The target, a non-specific lipid-transfer protein from Dioscorea cayennensis subsp. rotundata: MKTNIVTTKTTICTLLLLLLFSTSLHLSSAAATVTCNTITTEAAPCLGFITGKVPRPPAACCTGLKQIVKSGTTVTARRAICQCMKNAIKEFPGVKEKFLSQLPKACHVSVSFPISSHTNCNKVH

The starting design, a minibinder of 64 residues: SNEKEKEFKRMLETAQKEFKEFKRIFGDKEAERETRREILQYKREEFGLDEEGMDQLFFVLKAA

Predicted complex (target, then binder):
Amino acid sequence: MKTNIVTTKTTICTLLLLLLFSTSLHLSSAAATVTCNTITTEAAPCLGFITGKVPRPPAACCTGLKQIVKSGTTVTARRAICQCMKNAIKEFPGVKEKFLSQLPKACHVSVSFPISSHTNCNKVH
Amino acid sequence: SNEKEKEFKRMLETAQKEFKEFKRIFGDKEAERETRREILQYKREEFGLDEEGMDQLFFVLKAA
Repeated sequence: MKTNIVTTKTTICTLLLLLLFSTSLHLSSAAATVTCNTITTEAAPCLGFITGKVPRPPAACCTGLKQIVKSGTTVTARRAICQCMKNAIKEFPGVKEKFLSQLPKACHVSVSFPISSHTNCNKVH
Repeated sequence: SNEKEKEFKRMLETAQKEFKEFKRIFGDKEAERETRREILQYKREEFGLDEEGMDQLFFVLKAA
């Protein structure tokens, strides 16, 4: 009796893990995924420039911005990136819109939407 | 050097992941603020962070 209960739980747990693993693989391959935590970590080195404390974006800032743009593979991903950046900019005092607007050119990065606290992310294509 | 920048970025990623997990478990706004403050103090001392490093750490924790 005890052996059947333990064996049943182990089998169910293994099957659930296999199903979750298979489902995750299919969902991951079908969706462009963007997390705000990744976006903000990649953008953090830009703070000195966008607050006006340093005259140029550091190399780490421009590398992070390139990775952010690269992750924007779908309209949904680009809108998510837009919203993450907009929210992060609004939450951090001292960011200047004039330095935000200069950032793509300063890093030689093409972006599909303005980097601003005012961008309408629903209109990003 | 580039190695110091890589170590700093790893510290940011780790702190953000730890704080996100803490928020998932405990969910209270006052506990969230106190925990963020504690992480800032701990990482400042552990990594000898200057004002720029502290600003970046605060940014990623605020956005987590």

The site was largely helical. From the binder's third helix, F59 lay against target T40, A44, L47, A88 and F92. Around it, binder Q56 met target A44, F58 met F92, V60 met T41 and A63 met T40, while binder E51 and D55 formed salt bridges with K53 in a target loop. The binder's first helix supplied a more polar edge: K9 paired with target E42, E13 rested on target T41, and Q16 touched target N37 and hydrogen-bonded to target T40.

Nothing was measured in a laboratory: every structure and effect was computed by a predictive model. Each mutant was made from, and compared with, the best design so far, called the incumbent.

## Mutant 1: Q56E and F58R

The paired swaps Q56E and F58R were predicted to weaken binding. These third-helix positions had covered target A44 and F92, and the mutant could not be placed reliably. Charged groups plausibly suited those nonpolar partners poorly, though neither swap was tested alone.

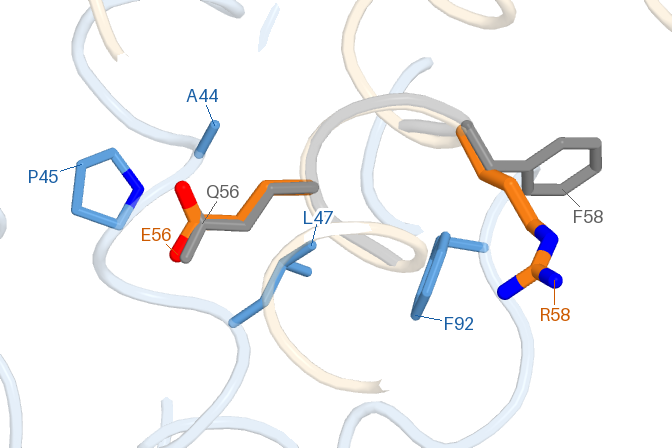
Q56E and F58R on the earlier pose, with old side chains in gray, new ones in orange, and target A44, P45, L47 and F92 in blue. The close-ups each come from a single predicted structure, whose polar contacts are dashed; only those that persist from model to model count as bonds in the text.

## Mutant 2: R37E

R37E, a charge reversal in the binder's second helix, was computed to be unfavorable. The arginine had made no lasting contact with the target, yet the binding mode became uncertain with glutamate. The contacts did not explain the loss.

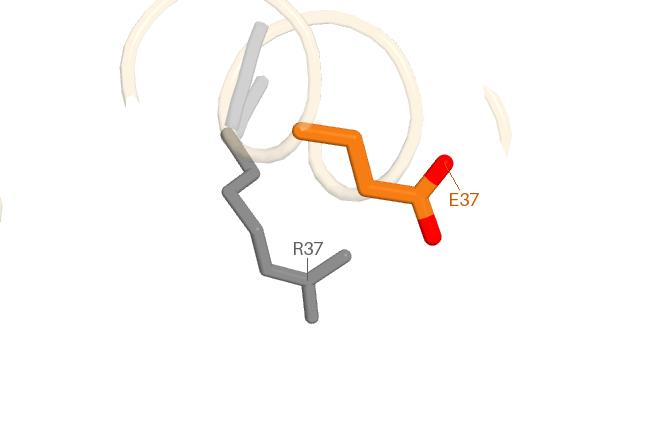
R37E on the earlier pose, with no target residue near enough to draw.

## Mutant 3: F8L

With F8L in its first helix, the binder was predicted to bind more weakly. F8 had no steady target partner, and the leucine mutant had no dependable placement. The aromatic ring may have supported the binder's own fold.

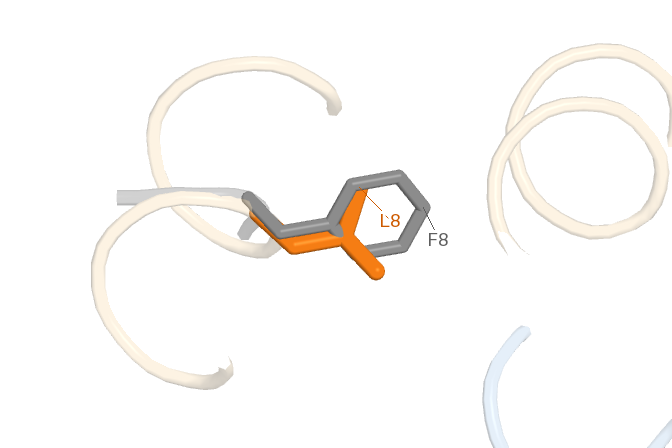
F8L on the earlier pose, with no target residue in drawing range.

## Mutant 4: Q16A

The first-helix swap Q16A was predicted to strengthen binding greatly, and this mutant became the incumbent. Alanine kept the contact with target N37 but gave up the hydrogen bond to target T40. Elsewhere, binder K9 gained packing against target T41, and binder V60 against target T40. A small, helix-favoring residue may have let the surfaces settle together, outweighing the lost bond.

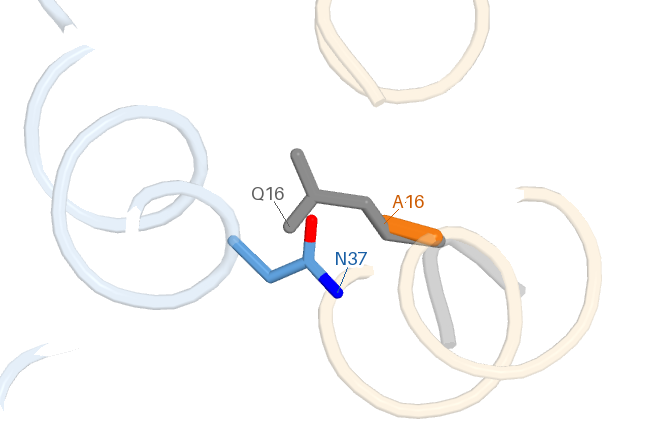
Q16A beside target N37, with the old binder laid onto the new pose.

## Mutant 5: A16M

At the same position, A16M was computed to be strongly unfavorable. Alanine had fitted against target N37, whereas methionine left no convincing complex. Taken with the glutamine result, this suggested little room for a long side chain, polar or otherwise.

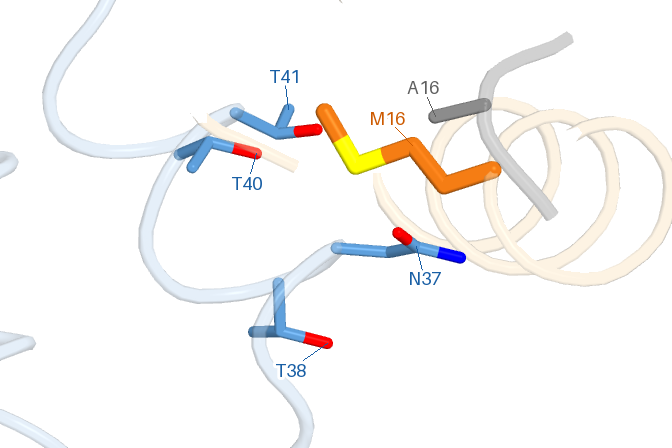
A16M on the earlier pose, near target N37, T38, T40 and T41.

## Mutant 6: E18M

E18M was predicted to be very harmful. This first-helix glutamate had only grazed target L20, and methionine might have seemed a better partner for a leucine, but the mutant found no well-defined position. So faint a contact did not account for so large an effect.

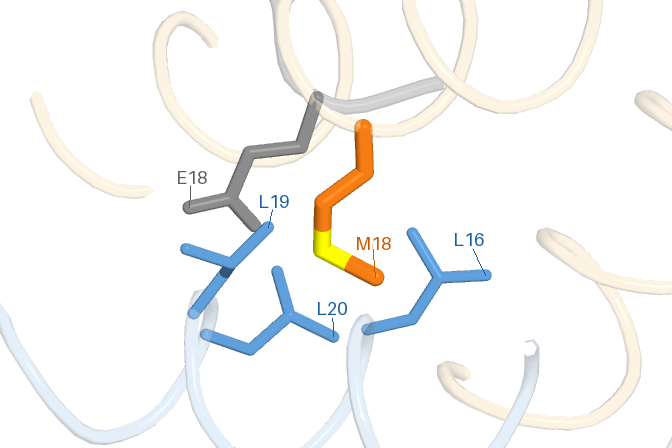
E18M on the earlier pose, near target L16, L19 and L20.

## Mutant 7: E13S

The E13S mutant was predicted to bind more tightly and replaced the incumbent. By this stage, the first-helix glutamate had been lying against target T38 and hydrogen-bonding to it. Serine bonded instead to target N37, in part through the backbone, while binder A16 lost its contact with that residue. The short hydroxyl side chain probably suited close polar pairing with the asparagine.

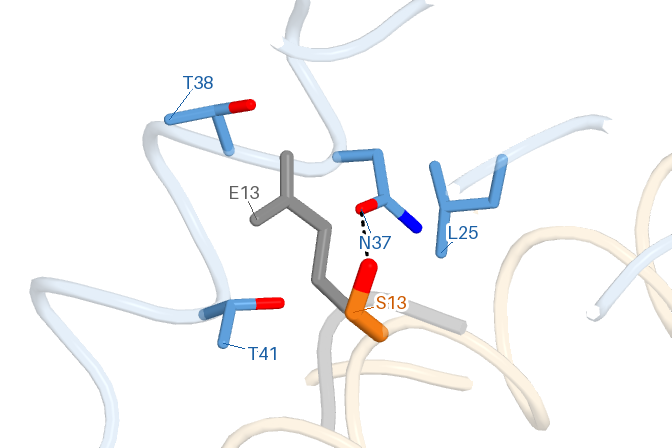
E13S among target L25, N37, T38 and T41.

## Mutant 8: E5D

Shortening a first-helix side chain by E5D was predicted to weaken binding sharply. E5 had merely brushed target A60, and with aspartate the docking became unreliable. The charge was unchanged, so aspartate's lower preference for helices was one possible cause.

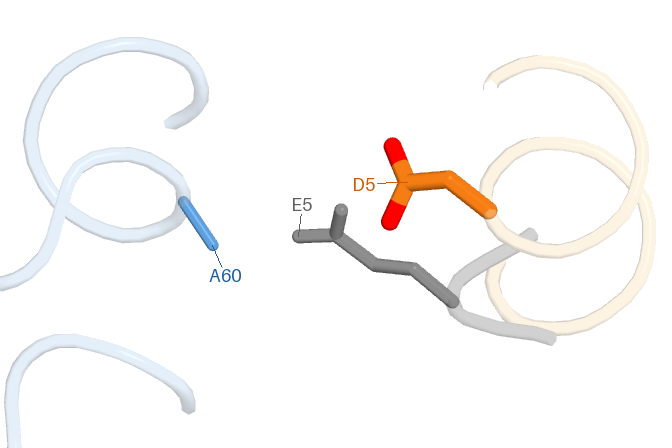
E5D on the earlier pose, near target A60.

## Mutant 9: K9R

K9R was computed to be unfavorable. The binder's lysine had lain along target T41 and E42 while forming a salt bridge with the latter. Arginine preserved the bridge but lost the packing, and the binder moved. Positive charge alone was apparently insufficient, and the broad guanidinium group may have fitted less well.

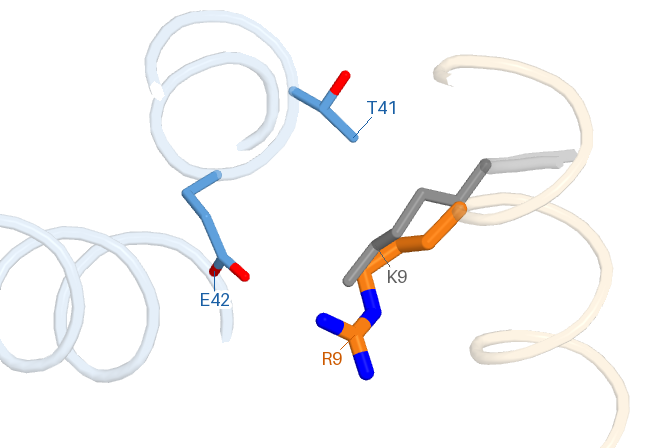
K9R beside target T41 and E42.

## Mutant 10: M11A and G53A

Together, M11A in the first helix and G53A in the third were predicted to be very harmful. Neither binder residue had engaged the target consistently, and the mutant lacked a credible pose. Altered packing within the binder was conceivable, but the effect could not be assigned to either swap.

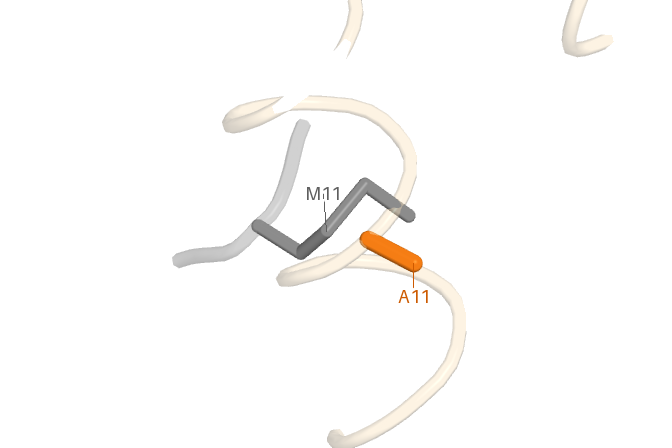
M11A, with no target residue close enough to show.

## Mutant 11: S13E and E18L

A mutant combining S13E with E18L was predicted to bind far more weakly. Binder S13 had hydrogen-bonded to target N37, and binder E18 had lightly touched target L19. No trustworthy arrangement remained. Either swap could have contributed, since one reversed an earlier gain and the other again made position 18 hydrophobic.

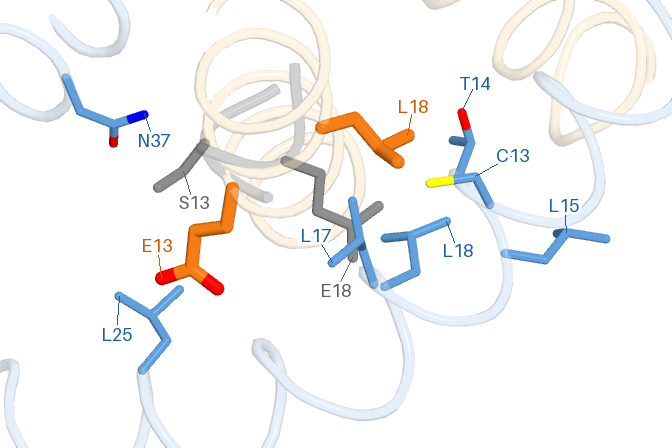
S13E and E18L on the earlier pose, with target residues including L17, L18, L25 and N37.

## Mutant 12: K20S

The first-helix swap K20S was predicted to weaken binding. Lysine had no regular partner on the target, whereas serine formed a hydrogen bond to target N37 in a shifted pose. The new bond may have come at the expense of the overall fit.

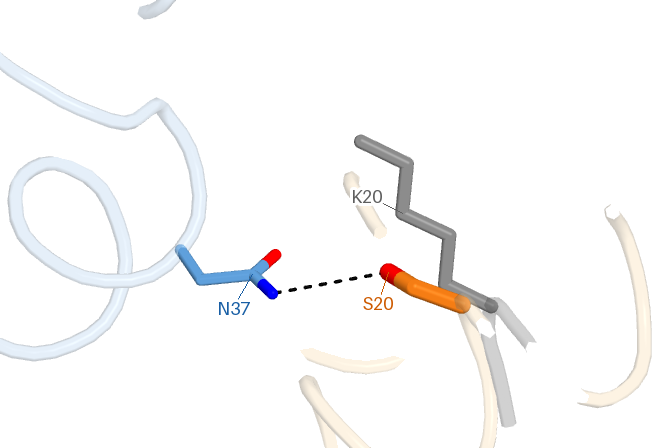
K20S beside target N37.

## Mutant 13: F26V

F26V was predicted to be helpful and joined Q16A and E13S in the incumbent. Neither phenylalanine nor the smaller valine made persistent contact with the target from this first-helix position, so the contacts left the gain unexplained.

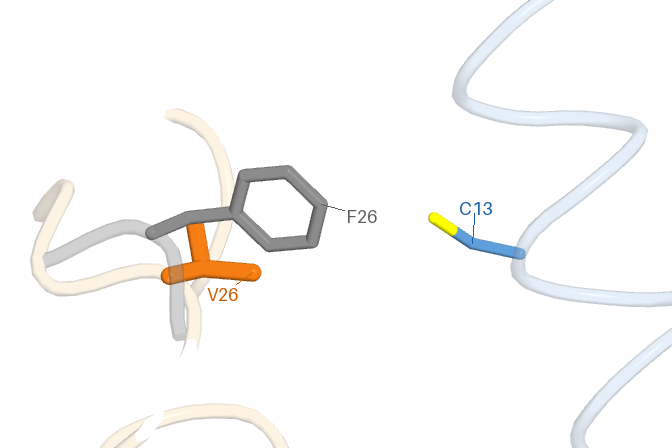
F26V with target C13 nearby.

## Mutant 14: K9R

Repeated on the new incumbent, K9R was computed to be strongly unfavorable. Once more, arginine retained the salt bridge to target E42 without lysine's packing against target T41 and E42. The same pattern in two backgrounds supported a role for the shape of the side chain as well as its charge.

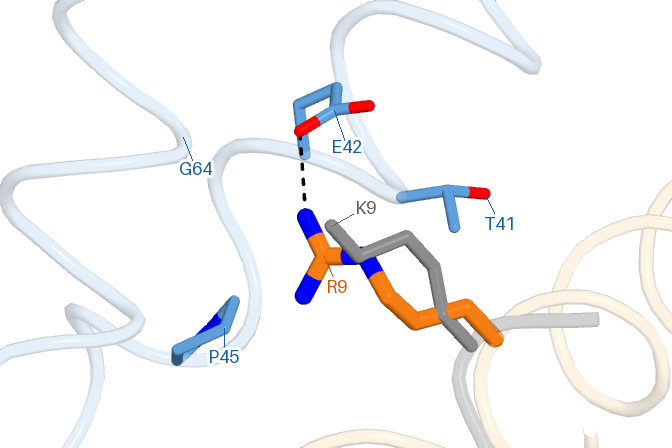
K9R with target T41, E42, P45 and G64.

## Mutant 15: E46K

E46K was predicted to be harmless, leaving binding about the same, and was not carried forward. Neither residue held a target contact from this second-helix position, which appeared to tolerate either charge.

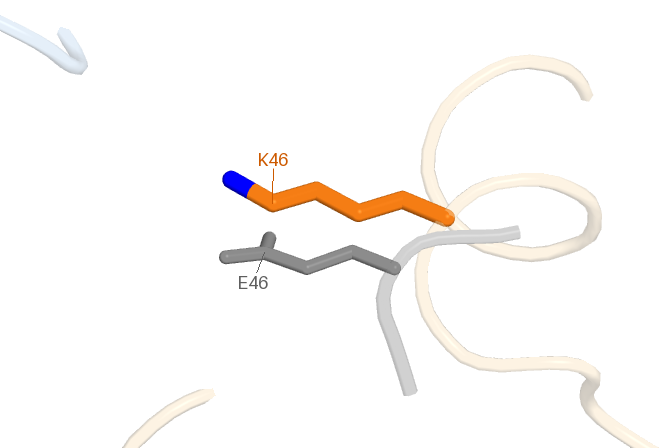
E46K, with no target residue near enough to appear.

## Mutant 16: K20S and M54Q

Pairing K20S with the third-helix swap M54Q was predicted to weaken binding greatly. Neither position engaged the target steadily before or after, but the binder changed its seating. Its F59 gained target A43, while its K9 lost packing against target T41 and E42 and its S13 lost the backbone hydrogen bond to target N37. Those first-helix losses probably mattered, although each swap's share was unknown in this background.

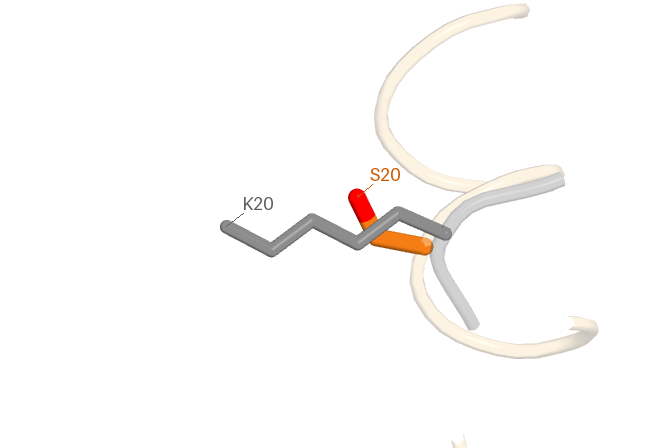
K20S with the old binder laid onto the new pose and no target residue in range.

## Mutant 17: E18V

E18V was computed to be highly unfavorable. The glutamate now rested against target L20, and valine left the binder's position unresolved. Valine is a poor helix former, but helix-friendly methionine had also fared badly here, making loss of the charged, polar group a likelier common cause.

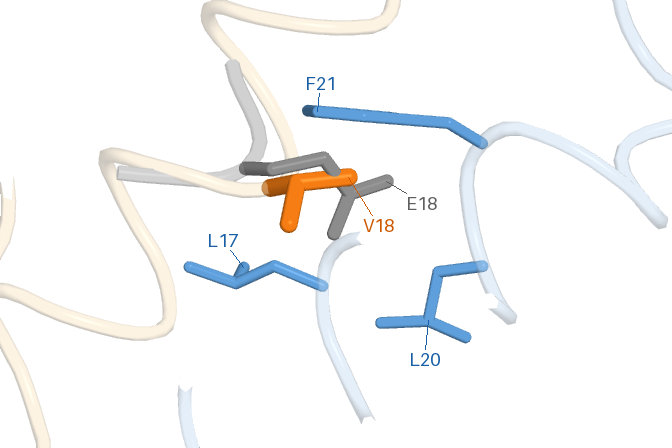
E18V on the earlier pose, near target L17, L20 and F21.

## Mutant 18: Y42F and F59L

With Y42F and F59L, the binder was predicted to bind much more weakly. Y42, in its second helix, had no stable target contact, whereas F59 had spanned target T40, A44, L47, A88 and F92. The mutant could not be docked with confidence. Leucine may have been too small to cover that largely nonpolar patch, though the loss of the tyrosine hydroxyl could also have counted.

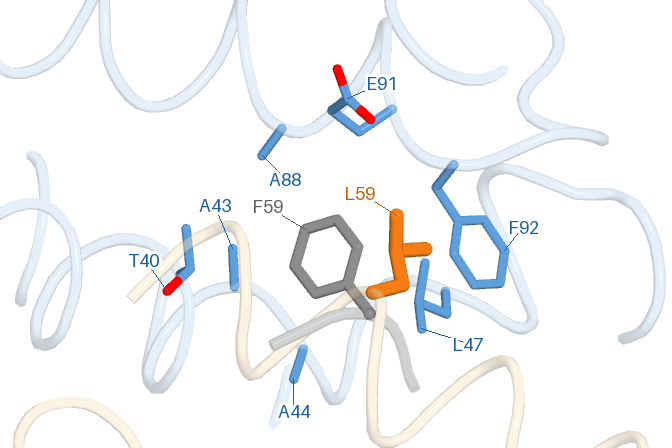
F59L on the earlier pose, among target T40, A43, A44, L47, A88, E91 and F92.

## Mutant 19: N2T and F58L

N2T and F58L together were computed to be favorable, and both entered the incumbent. Binder position 2, in a loop, had no sustained target contact in either form. At position 58, leucine kept phenylalanine's contact with target F92, suggesting that an aliphatic group sufficed. Binder Q56 lost a contact with target P45, and binder K62 its salt bridge to target E91. These changes did not explain the gain, and neither swap could be credited alone.

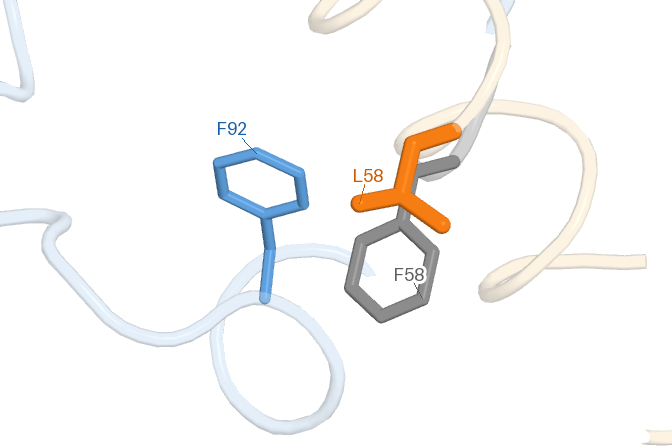
F58L beside target F92.

## The resulting design

The best design overall was mutant 19: STEKEKEFKRMLSTAAKEFKEFKRIVGDKEAERETRREILQYKREEFGLDEEGMDQLLFVLKAA

It carried N2T, E13S, Q16A, F26V and F58L, had a confidently modelled interface, and was predicted to bind far more tightly than the starting design.

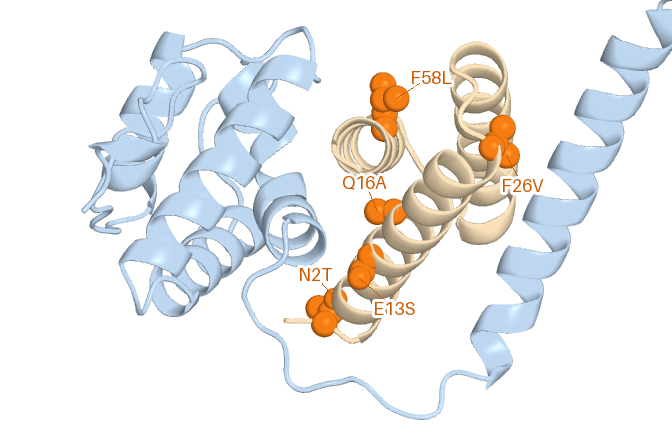
The final complex, with the target in pale blue, the binder in pale orange and side chains that differ from the start as orange spheres.

## What the target wanted from a binder

The predictions favored a nonpolar center on the binder's third helix. The aromatic F59 covered target T40, A43, A44, L47, A88 and F92, flanked by a hydrophobic residue at binder position 58 against target F92 and the small A63 against target T40 and A88. Acidic binder residues at 51 and 55 paired with target K53, although these, like A63, were never varied.

On the binder's first helix, the predictions favored lysine at 9 for both packing and charge pairing with target E42, serine at 13 for hydrogen bonding to target N37, and a small alanine at 16. They also favored keeping glutamate at 18, which ended up against target L19 and T23, the latter shared with binder T14.

The swaps to avoid, by the same predictions, were arginine at 9, long side chains at 16 and hydrophobic residues at 18. Charges at 56 and 58 and a smaller residue at 59 were suspect, but only on the evidence of paired swaps. Binder positions with little or no target contact also called for care, since single swaps at 5, 8, 20 and 37 were all predicted to weaken binding.